The target is ferrous iron transport protein A from Aquificota.

Target sequence: MNLEEVKVGAEVMIQDLIGKEEVLRRVEAMGLRRGRKVEVLQKVGRVILLKLNNSRLAISRDIAKNIFVK

Starting nanobody, numbered sequentially: QVQLVESGGALVQPGGSLRLSCAASGFTVYENQMRWYRQAPGKEREWVAGIVRYSSVKKYEDSVKGRFTISRDDARNTVYLQMNSLKPEDTAVYYCAKSNSDGYTEDNLYWGQGTQVTVSS

Predicted structure:
Amino acid sequence: MNLEEVKVGAEVMIQDLIGKEEVLRRVEAMGLRRGRKVEVLQKVGRVILLKLNNSRLAISRDIAKNIFVK
Amino acid sequence: QVQLVESGGALVQPGGSLRLSCAASGFTVYENQMRWYRQAPGKEREWVAGIVRYSSVKKYEDSVKGRFTISRDDARNTVYLQMNSLKPEDTAVYYCAKSNSDGYTEDNLYWGQGTQVTVSS
């Protein structure tokens, strides 16, 4: 499943990233790469708030569809 | 040694169909994200489609959604791109690529030699 499909409160592990080069560079620059665990904290409109390690970050639902998890 | 060999490129009329093949060796296509890219003359190479490792999940660039289908034959270690309703804008060299486990950007991919697709009346 992709990260946009993950329920609020769930913690998942990133398995794969797929999409346009610009999107992949942005996702990797935010620290979202294979093997990383993220928790979905909140979904507000087109934005998903994530917890990564001890940090929080916001991504669009469209970008989240490029991040595949288990 | 990783090797990717594309085939099936041809000259076709607008509205036609074509299936590209990417025969892989030196790795297992099921265990890797496999992608198709294309590069038209004078343009930058652009991502077209991908299939997620260990799954049947696929993703497409918007301009080809509904017309192109990526697929994988694990027994033949081969990836396909079925292209339907072809348009002159689809004219390009098509490349198969394998992502590296350490990175997803183009600098971290293994590439095939490419196969030419020309859509012209």

All structures and binding effects described here are predicted by computation, and none is measured.

## Trial 1: Position 57

Problem: What happens when V57→E puts an acid in the binder's CDR2?

Solution: The design is far more likely to bind, by the model, and E57 is carried forward. Glutamate keeps valine's contact with target F68 and reaches M1, while binder R53 gains packing against target Q15 and a salt bridge to D16. These gains probably outweigh the nearby negative charge of target E5.

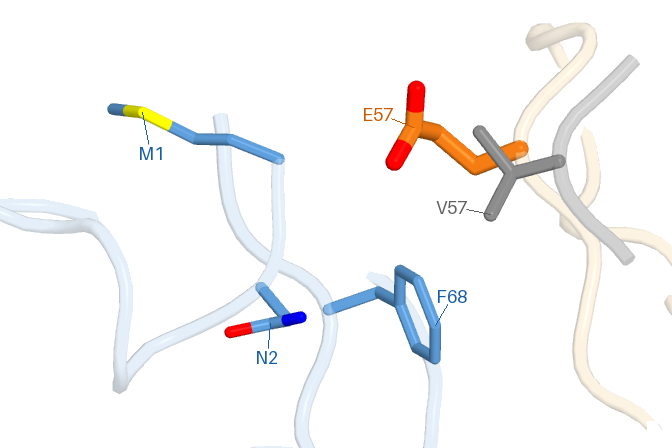
V57→E is shown with target M1, N2 and F68, the old side chain gray, the new one orange and target residues blue. The close-ups each come from a single predicted structure, whose polar contacts are dashed; the text follows the consensus of the predictions, so the two can differ.

## Trial 2: Position 101

Problem: How does another acid fare, S101→D in CDR3?

Solution: Expected affinity is about unchanged, so S101 stays. Serine has no consistent partner, whereas aspartate forms a salt bridge with target R34. The cost of stripping water from both charges may cancel their attraction.

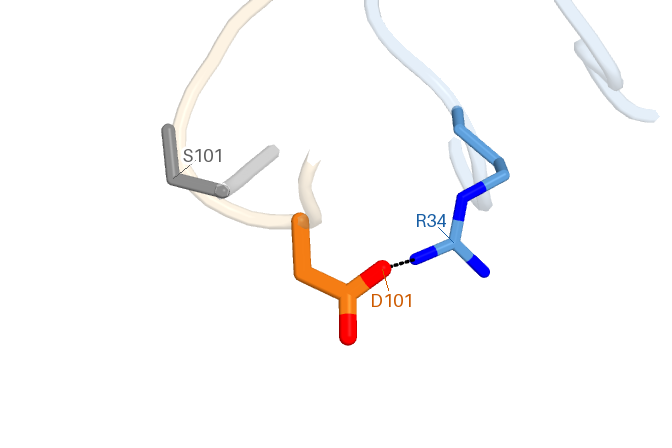
S101→D appears beside target R34.

## Trial 3: Position 54

Problem: What does a larger ring, Y54→W, do in CDR2?

Solution: It is inferior by the score to the best design so far. Tyrosine only grazes target Q15 and R34, and tryptophan just Q15. The harm may be indirect: binder R53 trades its packing on target Q15 and its D16 salt bridge for a backbone hydrogen bond to Q15.

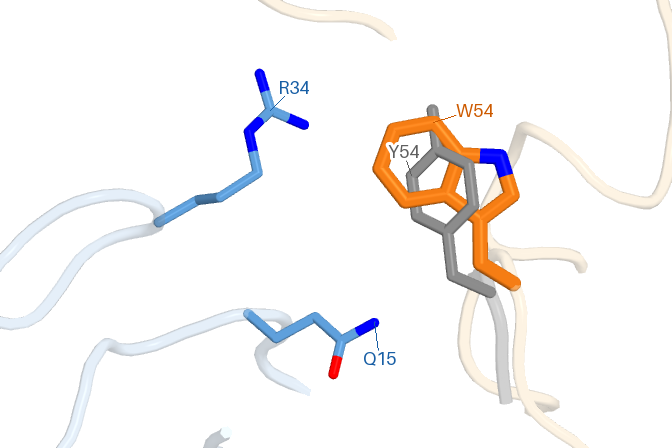
Y54→W is drawn with target Q15 and R34.

## Trial 4: Position 53

Problem: R53→K keeps a positive charge in CDR2; does its shape matter?

Solution: The replacement is expected to reduce affinity sharply. Arginine lies against target Q15, D16 and R34 and pairs with D16's charge. Lysine makes only a backbone hydrogen bond to Q15 and remains near positive R34. Arginine's longer reach and flat tip seem to matter.

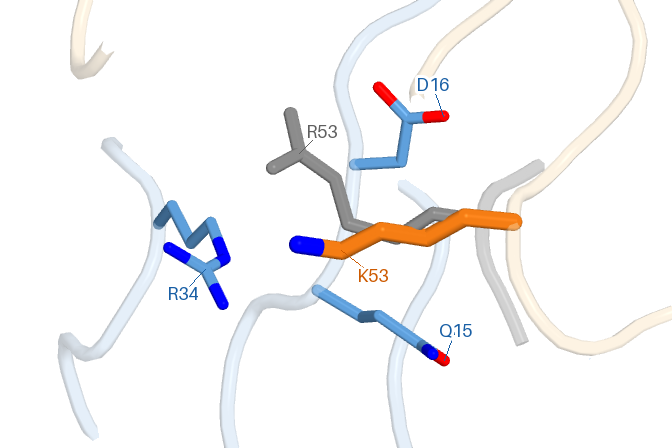
R53→K is shown with target Q15, D16 and R34.

## Trial 5: Position 33

Problem: What follows from shortening a CDR1 amide with Q33→N?

Solution: By the model, binding becomes far less likely. Asparagine still hydrogen-bonds to target D16, but loses glutamine's contacts with I18 and the L17 backbone. Binder R35 picks up that backbone, apparently too little compensation when binder V52 and R53 also lose contacts.

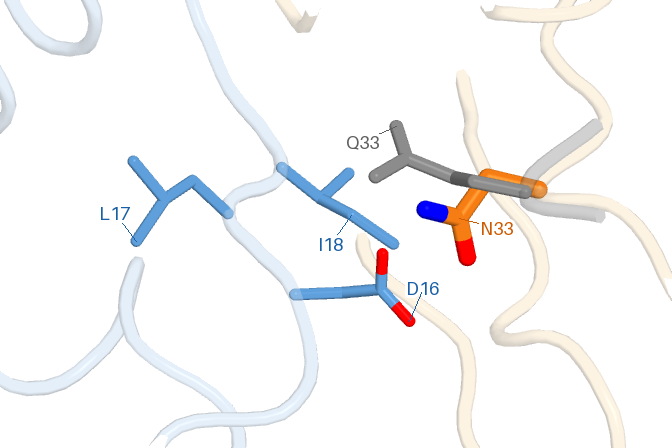
Q33→N appears with target D16, L17 and I18.

## Trial 6: Position 59

Problem: How does CDR2 take an aromatic side chain, K59→W?

Solution: The variant is inferior by the score. Lysine stretches along target I18, K65, N66 and F68, while tryptophan meets only I18 and G19. Framework W47 also loses target G19 and K20, suggesting that the rigid ring disturbs its neighbour.

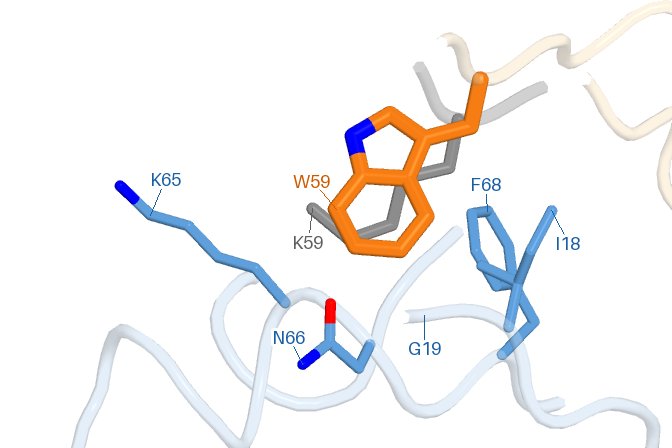
K59→W is drawn with target I18, G19, K65, N66 and F68.

## Trial 7: Position 35

Problem: And what does tryptophan do in CDR1, as R35→W?

Solution: This design is far less likely to bind, by the model. Arginine only brushes target L17 and L24. The variant cannot be placed reliably on the target, so no contacts explain the loss.

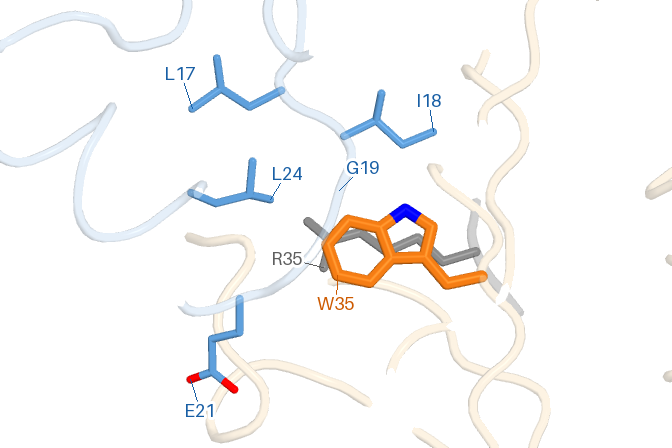
R35→W is shown with target L17, I18, G19, E21 and L24.

## Trial 8: Position 33

Problem: What if Q33→S leaves just a small hydroxyl side chain in CDR1?

Solution: This is expected to enhance affinity, and S33 is kept. Serine holds the hydrogen bond to target D16 while giving up I18 and L17. Binder R35 now bonds to the target's L17 backbone and forms a salt bridge with D16. Asparagine brought no such bridge, so serine may leave arginine the room it needs.

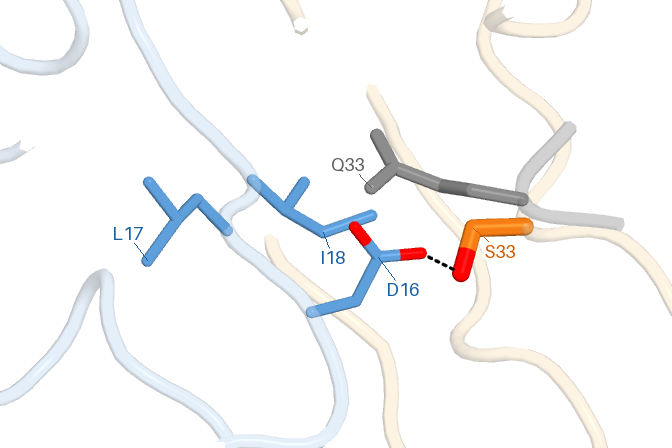
Q33→S appears with target D16, L17 and I18.

## Trial 9: Position 104

Problem: What comes of exchanging a CDR3 ring for a short branch, Y104→V?

Solution: The result is superior by the score and becomes the best design so far. Valine gives up target R33 and a hydrogen bond to the R34 backbone, but retains packing on L17, E28 and R34. It adds L24 and a backbone hydrogen bond to E28, perhaps because less bulk lets the loop settle.

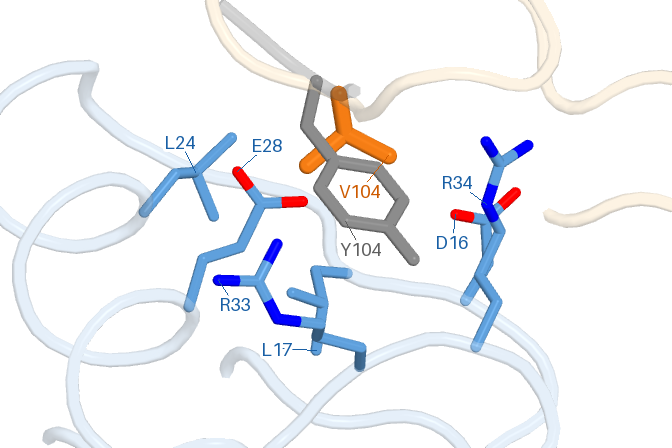
Y104→V is drawn with target D16, L17, L24, E28, R33 and R34.

## Trial 10: Position 104

Problem: What about going smaller still, with V104→A?

Solution: The two are about level by the score, and valine stays. Alanine keeps only the packing on target L17 and the backbone bond to E28. Valine's advantage over tyrosine therefore probably owes more to removing the ring than to extra packing.

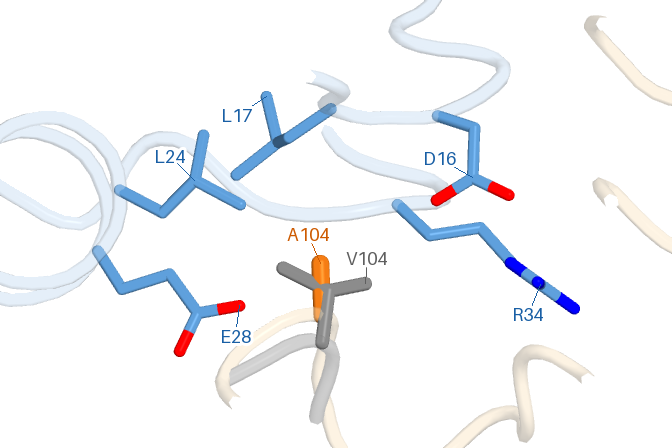
V104→A is shown with target D16, L17, L24, E28 and R34.

## Trial 11: Position 106

Problem: Does removing a CDR3 charge with E106→L make a difference?

Solution: Predicted affinity hardly moves, so E106 remains. Leucine removes a like charge beside target E21 and preserves the packing and backbone hydrogen bond there, while binder V104 loses its packing on target E28. The repulsion may cost little.

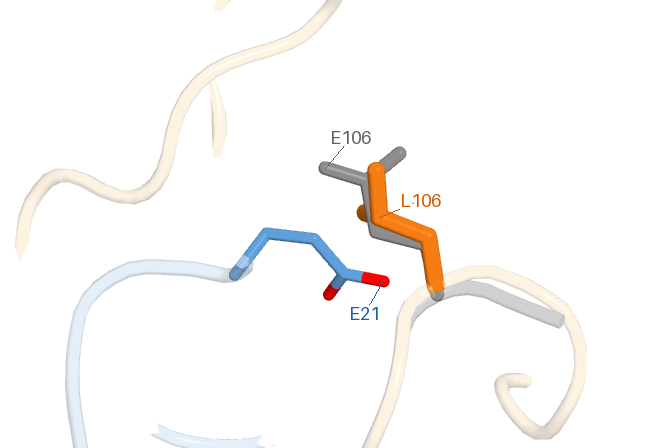
E106→L appears beside target E21.

## Trial 12: Position 99

Problem: How does a long, positive side chain fare in CDR3, with S99→K?

Solution: It is far inferior by the score. Serine's hydrogen bond to target R34 gives way to a salt bridge with E28. Despite new contacts elsewhere, binder S33, R35 and E61 lose packing on target D16, I18 and K20 respectively, suggesting that lysine shifts the whole interface.

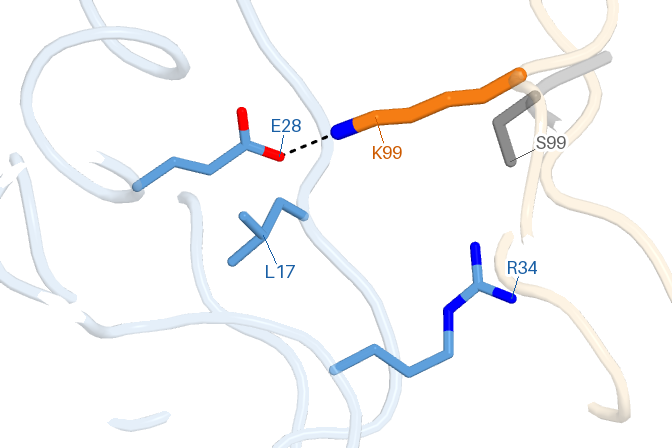
S99→K is drawn with target L17, E28 and R34.

## Trial 13: Position 103

Problem: What does G103→L do by adding a side chain to CDR3?

Solution: Binding is about as likely as before, by the model, and glycine stays. Glycine skims target E28 and R34, whereas leucine rests against E28 and R33. Binder S99 and N100 lose their hydrogen bonds to target R34, which may offset the gains.

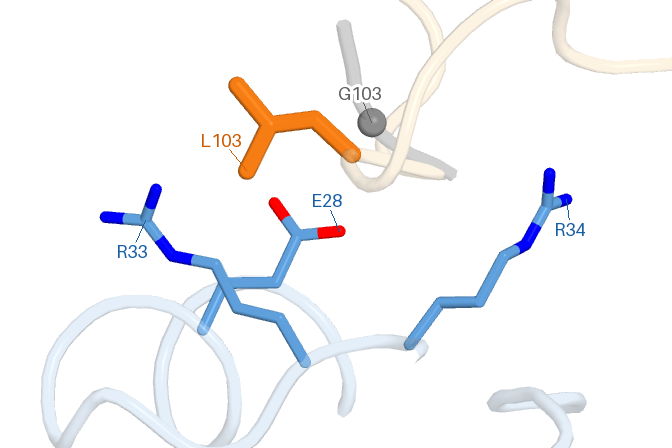
G103→L is shown with target E28, R33 and R34.

## Trial 14: Position 35

Problem: What is the effect of R35→F in CDR1?

Solution: It is expected to reduce affinity. Phenylalanine preserves the contact with target I18, but cannot supply arginine's salt bridge to D16 or hydrogen bond to the L17 backbone. Those polar links appear to be what this position contributes.

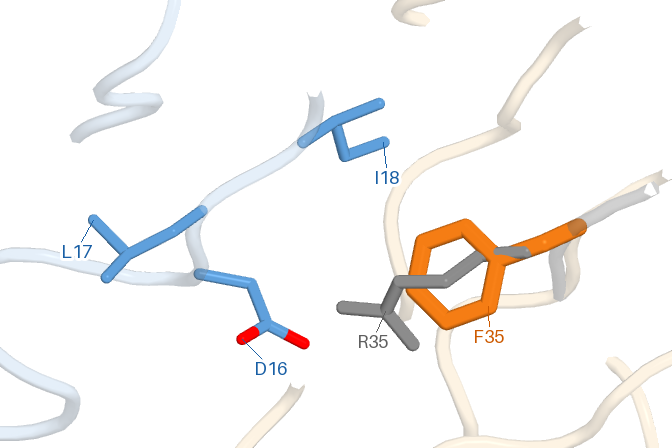
R35→F appears with target D16, L17 and I18.

## Trial 15: Position 59

Problem: How does a short, neutral residue do in CDR2, with K59→T?

Solution: By the score it roughly ties the best design so far, which keeps lysine. Threonine lets go of target K65 and N66 but holds I18 and F68. Since tryptophan lost F68, this hydrophobic pair may be the part that counts.

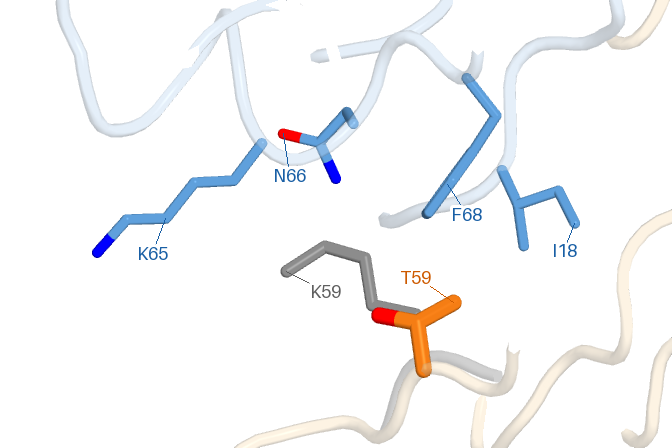
K59→T is drawn with target I18, K65, N66 and F68.

## Trial 16: Position 106

Problem: What happens with a neutral amide in CDR3, E106→N?

Solution: Little change in affinity is expected, and E106 stays. Like leucine, asparagine drops the charge but keeps the packing and backbone hydrogen bond with target E21. The backbone seems more important here than the side chain.

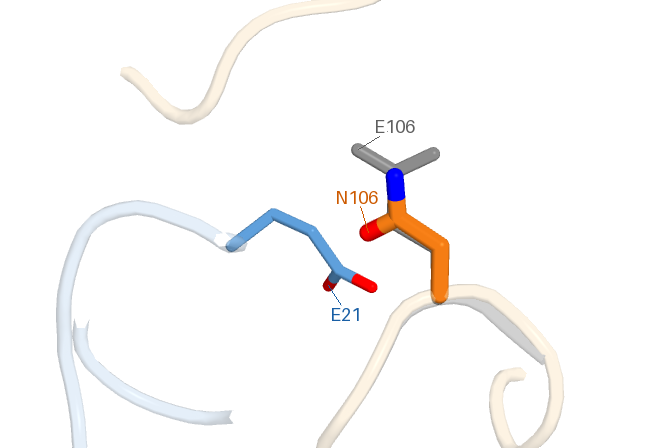
E106→N is shown beside target E21.

## Trial 17: Position 50

Problem: What does one added methyl group, G50→A, do in CDR2?

Solution: The design is about equally likely to bind, by the model, so glycine is retained. Alanine firms up a glancing contact with target I18, but binder R35 loses its own contact there, apparently an even trade.

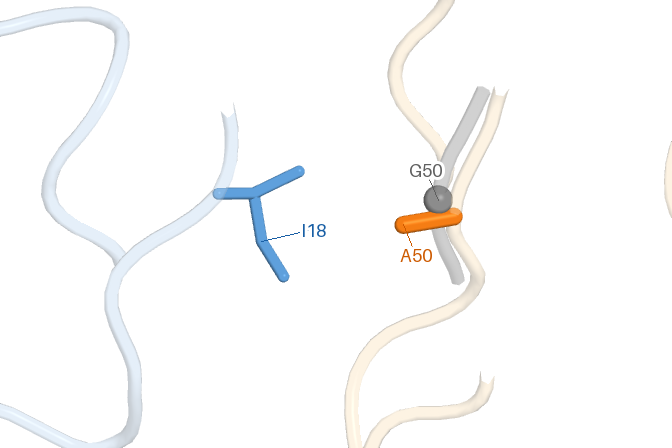
G50→A appears beside target I18.

## Trial 18: Position 33

Problem: How does CDR1 respond to a hydrophobic branch, S33→I?

Solution: The replacement is expected to reduce affinity greatly. Isoleucine reaches target I18 but cannot hydrogen-bond to D16. Binder R35 loses its salt bridge to target D16 and its I18 contact, although binder R53 regains a bridge to D16. This fits the idea that position 33 works best when it is polar and leaves room for R35.

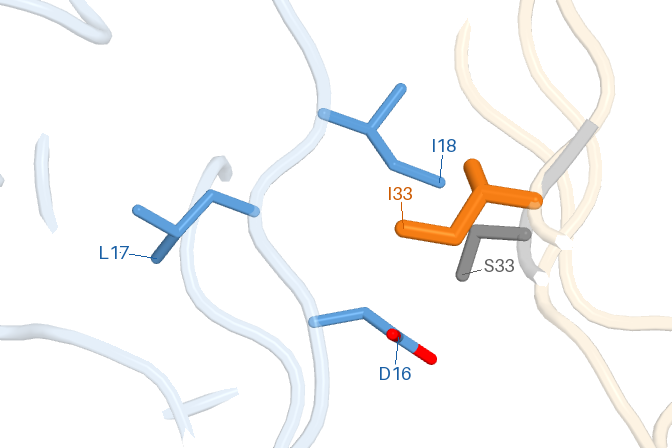
S33→I is drawn with target D16, L17 and I18.

## What the predictions favor

The best design overall carries Q33→S + V57→E + Y104→V and is far more likely to bind than the starting nanobody, by the model.

Final sequence: QVQLVESGGALVQPGGSLRLSCAASGFTVYENSMRWYRQAPGKEREWVAGIVRYSSEKKYEDSVKGRFTISRDDARNTVYLQMNSLKPEDTAVYYCAKSNSDGVTEDNLYWGQGTQVTVSS

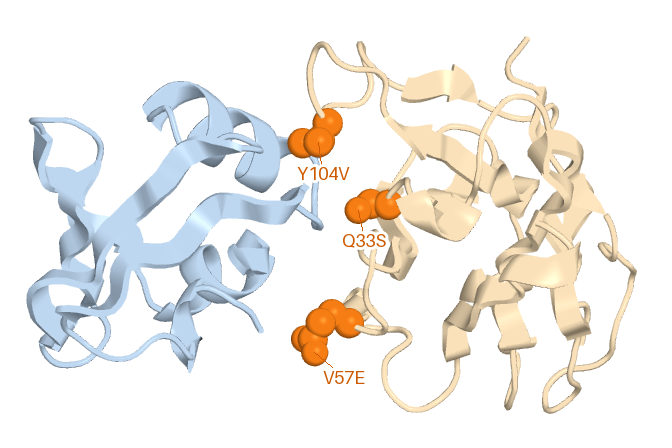
The final complex is shown with the target pale blue, the binder pale orange and the side chains changed from the start as orange spheres.

The predictions favor a polar network around target Q15, D16 and the L17 backbone, built from a small hydrogen-bonding serine at binder position 33 and arginines at 35 and 53. Beside it, binder W47, V52, E57 and K59 cover the surface around target I18 and F68, and binder E61 pairs with target K20. Glutamate is preferred to valine at 57, and threonine serves about as well as lysine at 59.

In CDR3, they favor serine at 99 facing target R34, and valine or alanine at 104 against target L17, with a backbone bond to E28. Binder position 106 holds target E21 through a backbone bond and tolerates varied side chains.

They disfavor aromatic rings at binder position 35, tryptophan at 54 or 59, lysine at 53 or 99, and asparagine or isoleucine at 33. An added salt bridge or hydrophobic contact does not by itself raise predicted affinity, and has to be weighed against what the neighbouring residues lose.